# Refining a nanobody against a DUF3168 domain-containing protein

The starting design was a nanobody (VHH) of 123 residues, and it could not be placed with confidence anywhere on its target, a DUF3168 domain-containing protein. All structures were predicted, and each effect came from comparing computed interfaces rather than from measurement.

Target sequence: MSESIPLLEHLTTTCEKLGLPVRVGLFTETPLPEAFVVLTPLVDTLALYGDNTPGAQIEEARLSLYARGNYLPLRDQLTAALLAGGVTITARSYIGFEDETSYHHYAIDTQTHHTL

Starting nanobody: EVQLLESGGGEVQPGGSLRLSCAASGFTFSIYRMSWYRQAPGKQREWVSTITTNGRETYAESVKGRFTISRDNAKNTLYLQMSSLRAEDTAVYYCATYEEKVTPNYVKAVTYWGQGTLVTVKP

The two are predicted to dock like this:
Amino acid sequence: MSESIPLLEHLTTTCEKLGLPVRVGLFTETPLPEAFVVLTPLVDTLALYGDNTPGAQIEEARLSLYARGNYLPLRDQLTAALLAGGVTITARSYIGFEDETSYHHYAIDTQTHHTL
Amino acid sequence: EVQLLESGGGEVQPGGSLRLSCAASGFTFSIYRMSWYRQAPGKQREWVSTITTNGRETYAESVKGRFTISRDNAKNTLYLQMSSLRAEDTAVYYCATYEEKVTPNYVKAVTYWGQGTLVTVKP
């Protein structure tokens, strides 16, 4: 009955619990919210083979936070929620400031393992 | 505009080594993860290795222990050191990154690819 939760579903649920609008790959709204998240799937690998059957699945995805104003509280809330949910954070990076739209762009790279 | 230019491919004997390079421009190299992919004739492009901005390396199982990814942020260059090469490593090798295109109305993740460099491992 217990099933592994895909990384993207876990990330989506975490963002929703924090009140952050979230989409995979493409975020479209008019107007764009003051803060939102874009998820980018990066790696989905089957590993630890035995008898030509994979024993694990490794998923990686980038969580891109876009926020106007002080993004640091949102970054910290996301980081804490992801860690509490058992998601591995492999990197965090400030990407830049978008001059036309005034968004700070901050990225959190994530990973999970699923035993199969 | 993001530009990626691979080099270092060539012919090599089984068990040999090659070092691939990818020169990057048009973006802030040091804050983007970089990846290598390869495509053998008649096959789908497959992921080989990724290096994060903090230097964490990941590898496809088929190349683990034989290939090493690295980056030089001062030279905006990504590397793939290949050793113990086998016939099944014959492919065109591509470096890749992604960038998010931001407009007033949407944000879209876009993957950028180099032109590729051919690695041939002789039978």

Residues are numbered sequentially along each chain, without an antibody numbering scheme. Every substitution was made in the binder, on the best design so far, called the baseline.

## Design 1

Arg33Leu/Arg56Gly/Lys108Asn was evaluated, and the result was a looser predicted binder than the starting design. The substitutions removed a positive charge from each of the three binding loops, CDR1, CDR2 and CDR3. Neither design had a reliable pose, so the loss could not be traced to a contact, and the set was dropped.

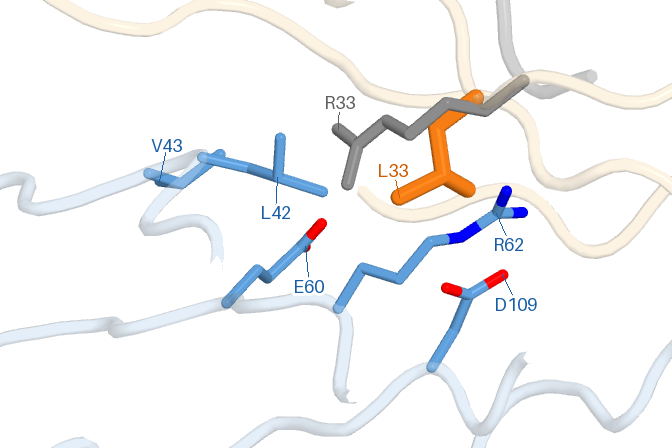
Arg33Leu with target Leu42, Val43, Glu60, Arg62 and Asp109, showing the old side chain in gray, the new one in orange and target residues in blue. Only one of the repeated predictions is pictured each time, with dashes for its possible hydrogen bonds; a bond that most other predictions lack is treated as absent in the text.

## Design 2

Thr58Lys/Glu100Tyr/Pro104Gly: a worse binder, by prediction. CDR2 gained a positive charge, while CDR3 traded an acid for an aromatic ring and a rigid proline for a flexible glycine. The placement remained uncertain, and the three effects could not be separated. The starting design stayed the baseline.

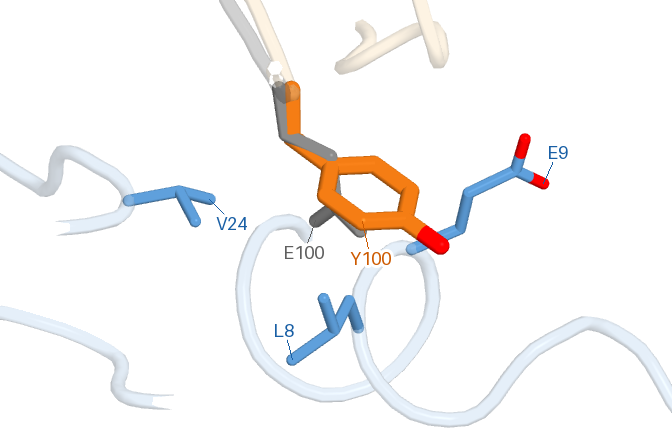
Glu100Tyr with target Leu8, Glu9 and Val24, the old binder overlaid on the new pose.

## Design 3

Once Pro104Tyr was in the sequence, predicted affinity was lower. Proline restricts the backbone, so replacing it may have cost CDR3 a useful shape, although there were no trustworthy contacts to check that against. The proline was kept.

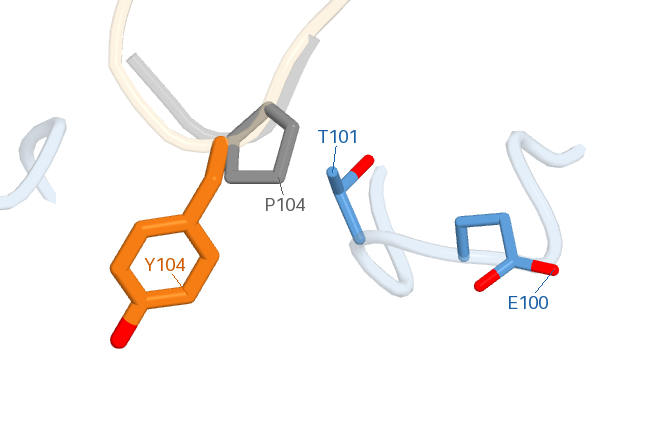
Pro104Tyr with target Glu100 and Thr101.

## Design 4

With Glu100Ala in place, the modelled binder appeared to underperform the baseline. This cut an acidic CDR3 side chain back to a methyl group, suggesting that its charge or reach was useful. Neither pose was firm enough to identify a partner on the target, and the glutamate stayed.

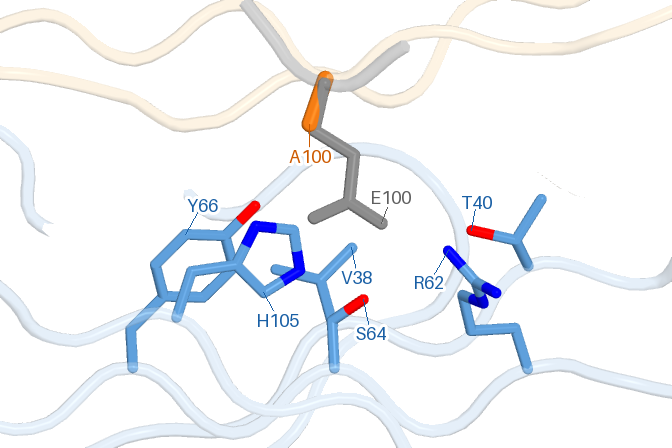
Glu100Ala with target Val38, Thr40, Arg62, Ser64, Tyr66 and His105.

## Design 5

The pair under evaluation was Asn54Met/Pro104Leu, and it gave looser predicted binding than the baseline. Flexible hydrophobic side chains replaced an amide in CDR2 and the proline in CDR3. The added nonpolar surface did not settle the binder on a site, and neither substitution was carried forward.

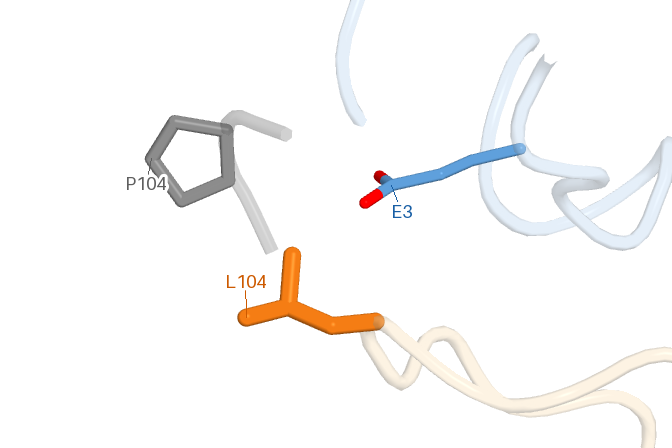
Pro104Leu with target Glu3, the old binder overlaid on the new pose.

## Design 6

Tyr98Phe/Val107Leu: a worse computed binder. Both CDR3 substitutions were conservative, one removing a hydroxyl and the other lengthening a branched side chain. Without a dependable pose, the contacts offered no explanation, and both original residues were retained.

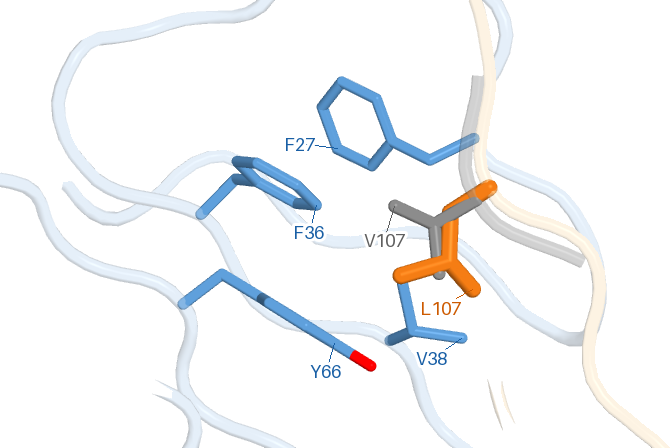
Val107Leu with target Phe27, Phe36, Val38 and Tyr66.

## Design 7

Once Ile31Leu/Lys108Leu was introduced, expected affinity was about the same. CDR1 exchanged one hydrophobic isomer for another, and CDR3 lost a positive charge. The binder still had no clear position on the target, so the tie said little about what either site would tolerate within a formed interface. The baseline did not change.

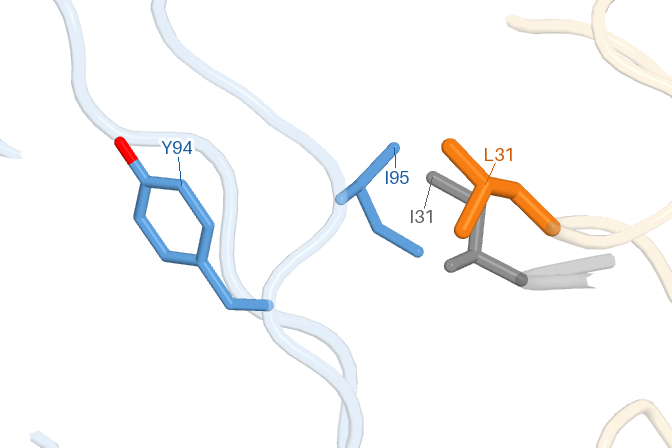
Ile31Leu with target Tyr94 and Ile95.

## Design 8

With Asn54Asp/Asn105Phe/Tyr106Asn in place, the binder was predicted to fall short of the baseline. CDR2 gained an acid, and in CDR3 an aromatic ring and an amide effectively changed places. No credible pose emerged to explain the decline, and the set was discarded.

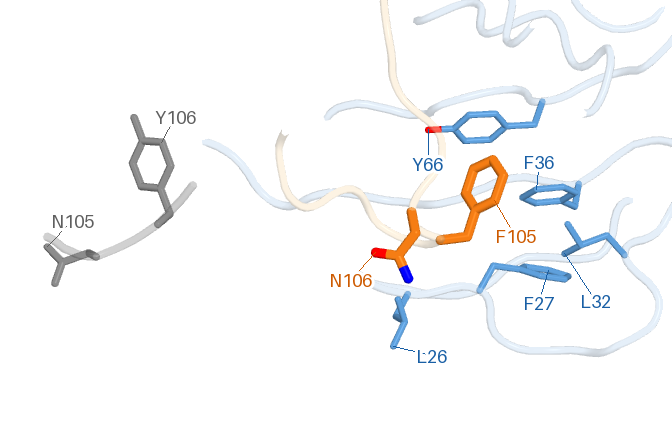
Asn105Phe/Tyr106Asn with target Leu26, Phe27, Leu32, Phe36 and Tyr66, the old binder overlaid on the new pose.

## Design 9

Ile31Ser/Asn54Thr/Thr58Leu was evaluated, and the result was a tighter predicted binder than the baseline. The nanobody now had a defined pose. In CDR1, Ser31 made a backbone hydrogen bond to target Arg62. In CDR2, Thr54 grazed target Thr90 and Ala91, and Leu58 lay just within reach of target Glu60.

CDR3 ran alongside the target strand containing Leu26 and Phe27. Because the substituted residues made only modest contacts themselves, they may have helped by letting the rest of the binding surface seat properly. No single one could be credited, and all three entered the new baseline.

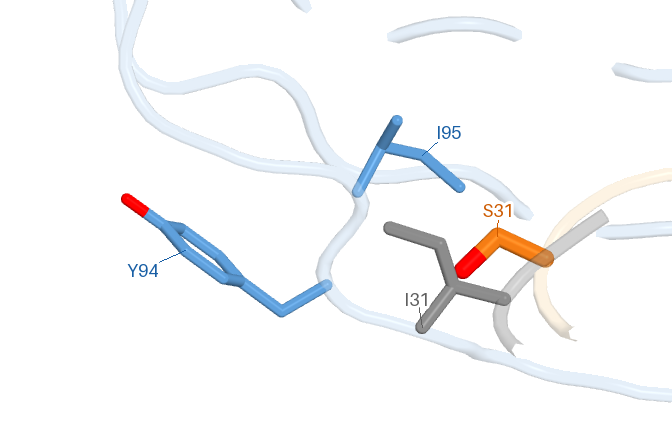
Ile31Ser with target Tyr94 and Ile95.

## Design 10

Lys108Leu: a far worse binder in the prediction. The CDR3 lysine had rested against target Leu26, and with leucine the defined pose was lost. A hydrophobic neighbour might have been expected to suit leucine, so that contact did not explain the result. The same substitution had been part of the tie in design 7, but there had then been no settled interface to lose. It was not kept.

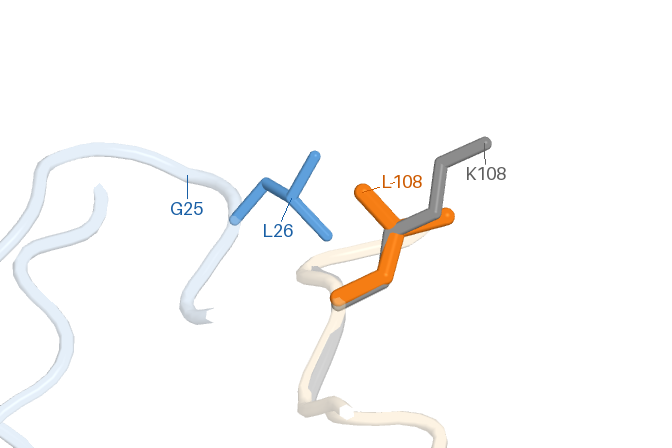
Lys108Leu with target Gly25 and Leu26.

## Design 11

Once Asn105Arg/Tyr106Phe was in the sequence, computed affinity was much lower. In the baseline's CDR3, Asn105 had brushed target residues Phe27 to Thr30 and Leu32, while Tyr106 lay against target Leu26 and Thr28. The variant could not be placed reliably. The bulk and charge of arginine, the missing tyrosine hydroxyl, or both may have disturbed this stretch, and the pair was dropped.

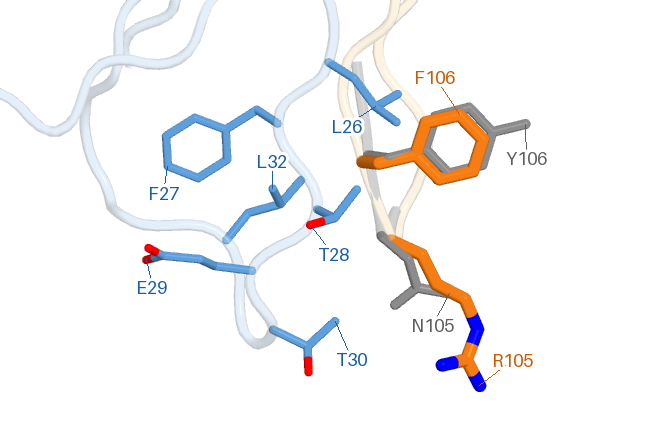
Asn105Arg/Tyr106Phe with target Leu26, Phe27, Thr28, Glu29, Thr30 and Leu32.

## Design 12

With Val107Asn in place, the modelled binder appeared to fall far behind the baseline. Val107 in CDR3 had formed a backbone-to-backbone hydrogen bond with target Phe27 and nestled against target Phe36, Val38 and Tyr66. With asparagine, the pose became uncertain. A polar amide probably suited this largely hydrophobic patch poorly, since it would shed water with little in return. Valine stayed.

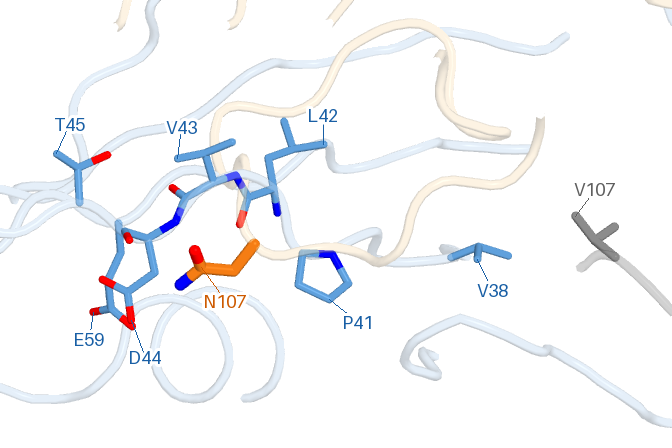
Val107Asn overlaid on the earlier design's pose, with target Val38, Pro41 to Thr45, and Glu59.

## Design 13

The pair evaluated was Arg33Pro/Lys108Glu, and it produced tighter predicted binding than the baseline. In CDR1, Arg33 had touched target Leu42 and formed a salt bridge with target Glu60; proline kept only the Leu42 contact. In CDR3, Glu108 leaned on target Leu26 as the lysine had. Elsewhere, binder Glu100 lost its hydrogen bonds to target Tyr66 and His105.

The contacts therefore did not account for the gain. Proline may have stiffened the end of CDR1 usefully, but neither substitution was tested alone. Both were carried forward.

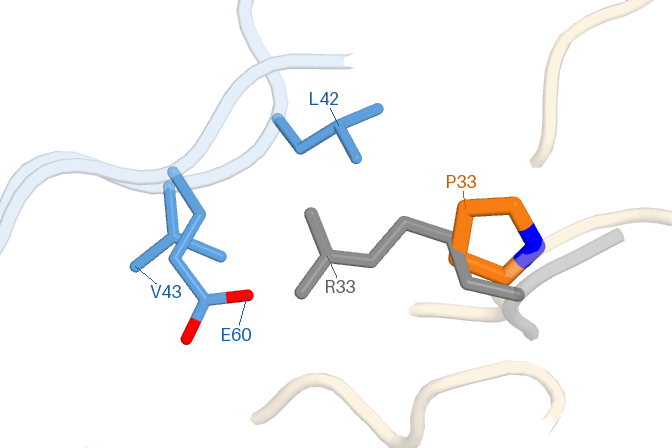
Arg33Pro with target Leu42, Val43 and Glu60.

## Design 14

Glu100Ser: a much worse predicted binder. Glu100 in CDR3 had hydrogen-bonded to target Ser64 and sat against target His105, and serine left the binder without a dependable placement. Serine can form hydrogen bonds, but it is short and uncharged. As with alanine in design 4, the likely loss was a carboxylate able to reach the target's polar side chains. Glutamate was retained.

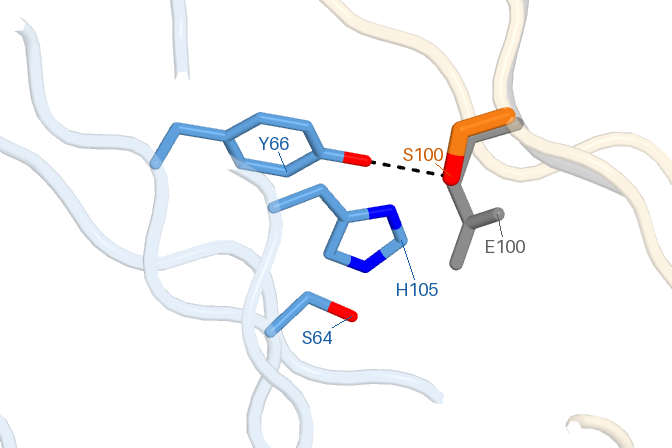
Glu100Ser with target Ser64, Tyr66 and His105.

## Design 15

Once Tyr98Trp was introduced, modelled affinity was lower. The CDR3 tyrosine had covered target Thr40 and Leu42. Tryptophan kept both contacts and also reached target Arg62, so touching more of the target was not enough. The larger ring may have fitted less comfortably against these strands, and the baseline stood.

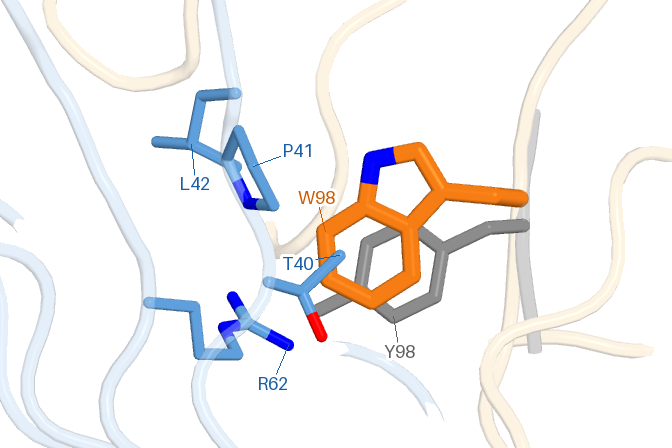
Tyr98Trp with target Thr40, Pro41, Leu42 and Arg62.

## Design 16

With Tyr98Glu in place, the binder was predicted to underperform the baseline by a wide margin. The new glutamate still met target Thr40 but lost target Leu42, and binder Glu100 no longer rested on target His105. A flexible, charged side chain was probably a poor cover for the leucine, and the ring may also have helped position the neighbouring part of CDR3. Tyrosine stayed.

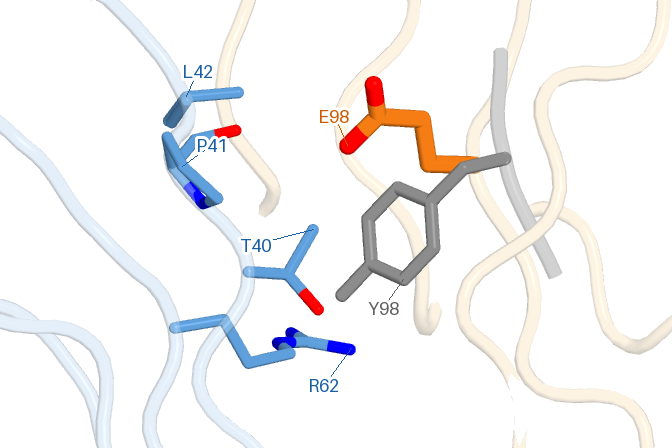
Tyr98Glu with target Thr40, Pro41, Leu42 and Arg62.

## Design 17

Leu58Tyr was evaluated, and the resulting binder was expected to hold the target more tightly than the baseline did. In that baseline, Leu58 in CDR2 had packed against target Val43 and Glu60. Tyrosine kept these contacts, extended to target Thr45 and Ile58, and hydrogen-bonded to target Glu60 and Gln111.

Nearby, binder Arg56 gained a hydrogen bond to target Thr90. Binder Trp47 lost contact with target Val43 and Thr45, as did binder Thr50 with Val43. A ring tipped with a hydroxyl apparently suited this mixed nonpolar and polar patch well enough to outweigh those losses. This design became the baseline.

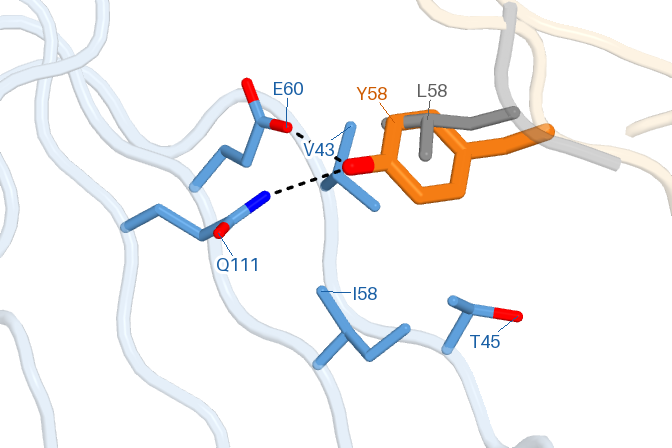
Leu58Tyr with target Val43, Thr45, Ile58, Glu60 and Gln111.

## Design 18

Tyr58Trp: a worse binder, as computed. Tryptophan retained the packing against target Val43 and Glu60 and a hydrogen bond to the latter. It also picked up target Glu59, while binder Trp47 regained target Thr45. However, position 58 lost its own contacts with target Thr45 and Ile58 and its hydrogen bond to target Gln111. Tyrosine's shape and hydroxyl seemed to matter more than aromatic size, and it was kept.

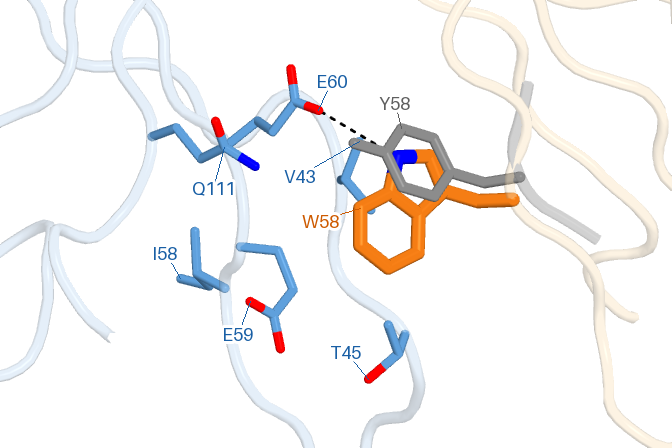
Tyr58Trp with target Val43, Thr45, Ile58, Glu59, Glu60 and Gln111.

## Design 19

Once Arg56Tyr/Glu100Asp was in the sequence, predicted affinity was far lower. Arg56 in CDR2 had formed a salt bridge with target Glu60, and had both packed against and hydrogen-bonded to target Thr90. Glu100 in CDR3 had hydrogen-bonded to target Ser64 while lying against target Tyr66 and His105.

The variant had no reliable pose. Tyrosine could not supply the salt bridge, and aspartate may have been too short despite keeping the charge. Either could have caused the decline, and both were rejected.

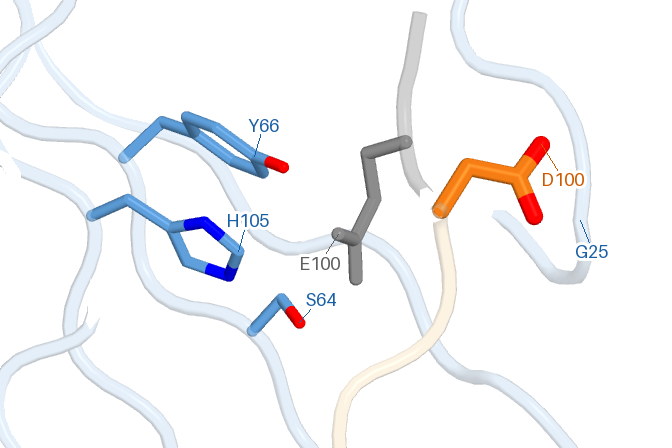
Glu100Asp overlaid on the earlier design's pose, with target Gly25, Ser64, Tyr66 and His105.

## The final design

Design 17 was the best overall, differing from the start by Ile31Ser/Arg33Pro/Asn54Thr/Thr58Tyr/Lys108Glu. It was predicted to bind far better than the starting nanobody, and its interface was modelled with confidence.

Final sequence: EVQLLESGGGEVQPGGSLRLSCAASGFTFSSYPMSWYRQAPGKQREWVSTITTTGREYYAESVKGRFTISRDNAKNTLYLQMSSLRAEDTAVYYCATYEEKVTPNYVEAVTYWGQGTLVTVKP

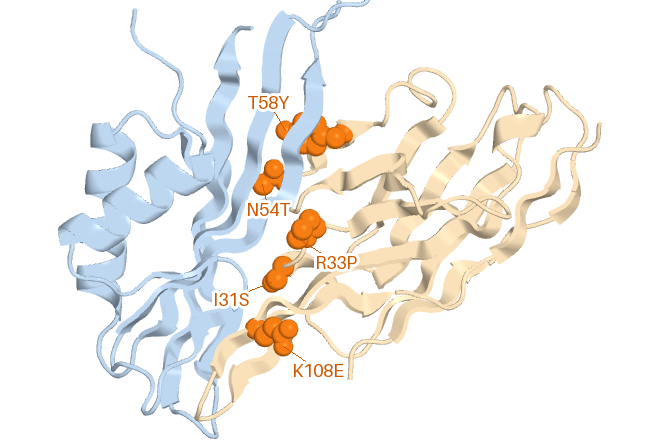
The whole final complex, with the target in pale blue, the binder in pale orange and the side chains that differ from the start as orange spheres.

## What this target wants from a binder

The predictions favored a CDR3 that paired with the target's backbone, through hydrogen bonds from binder Val107 to target Phe27 and from binder Ala109 to target Gly25. Within that loop they preferred a compact hydrophobic valine at 107 for target Phe36, Val38 and Tyr66, a tyrosine at 98 over target Thr40 and Leu42, and a glutamate at 100 reaching target Ser64. Binder Val102, Pro104, Tyr106 and Glu108 supplied further packing.

In CDR2, the clearest preference was tyrosine at 58, which combined packing with hydrogen bonds to target Glu60 and Gln111. Binder Arg56 complemented the same acid. Ser31, Pro33, Thr54 and Glu108 belonged to the favored binder, but they arrived in groups and their individual value remained unknown.

The predictions disfavored shortening binder Glu100, putting a polar amide at 107 or an acid at 98, and enlarging the tyrosine at 58 or 98 to tryptophan. They also went against every design that replaced binder Pro104 or the Asn105 and Tyr106 pair, and against leucine at 108 once the interface had formed.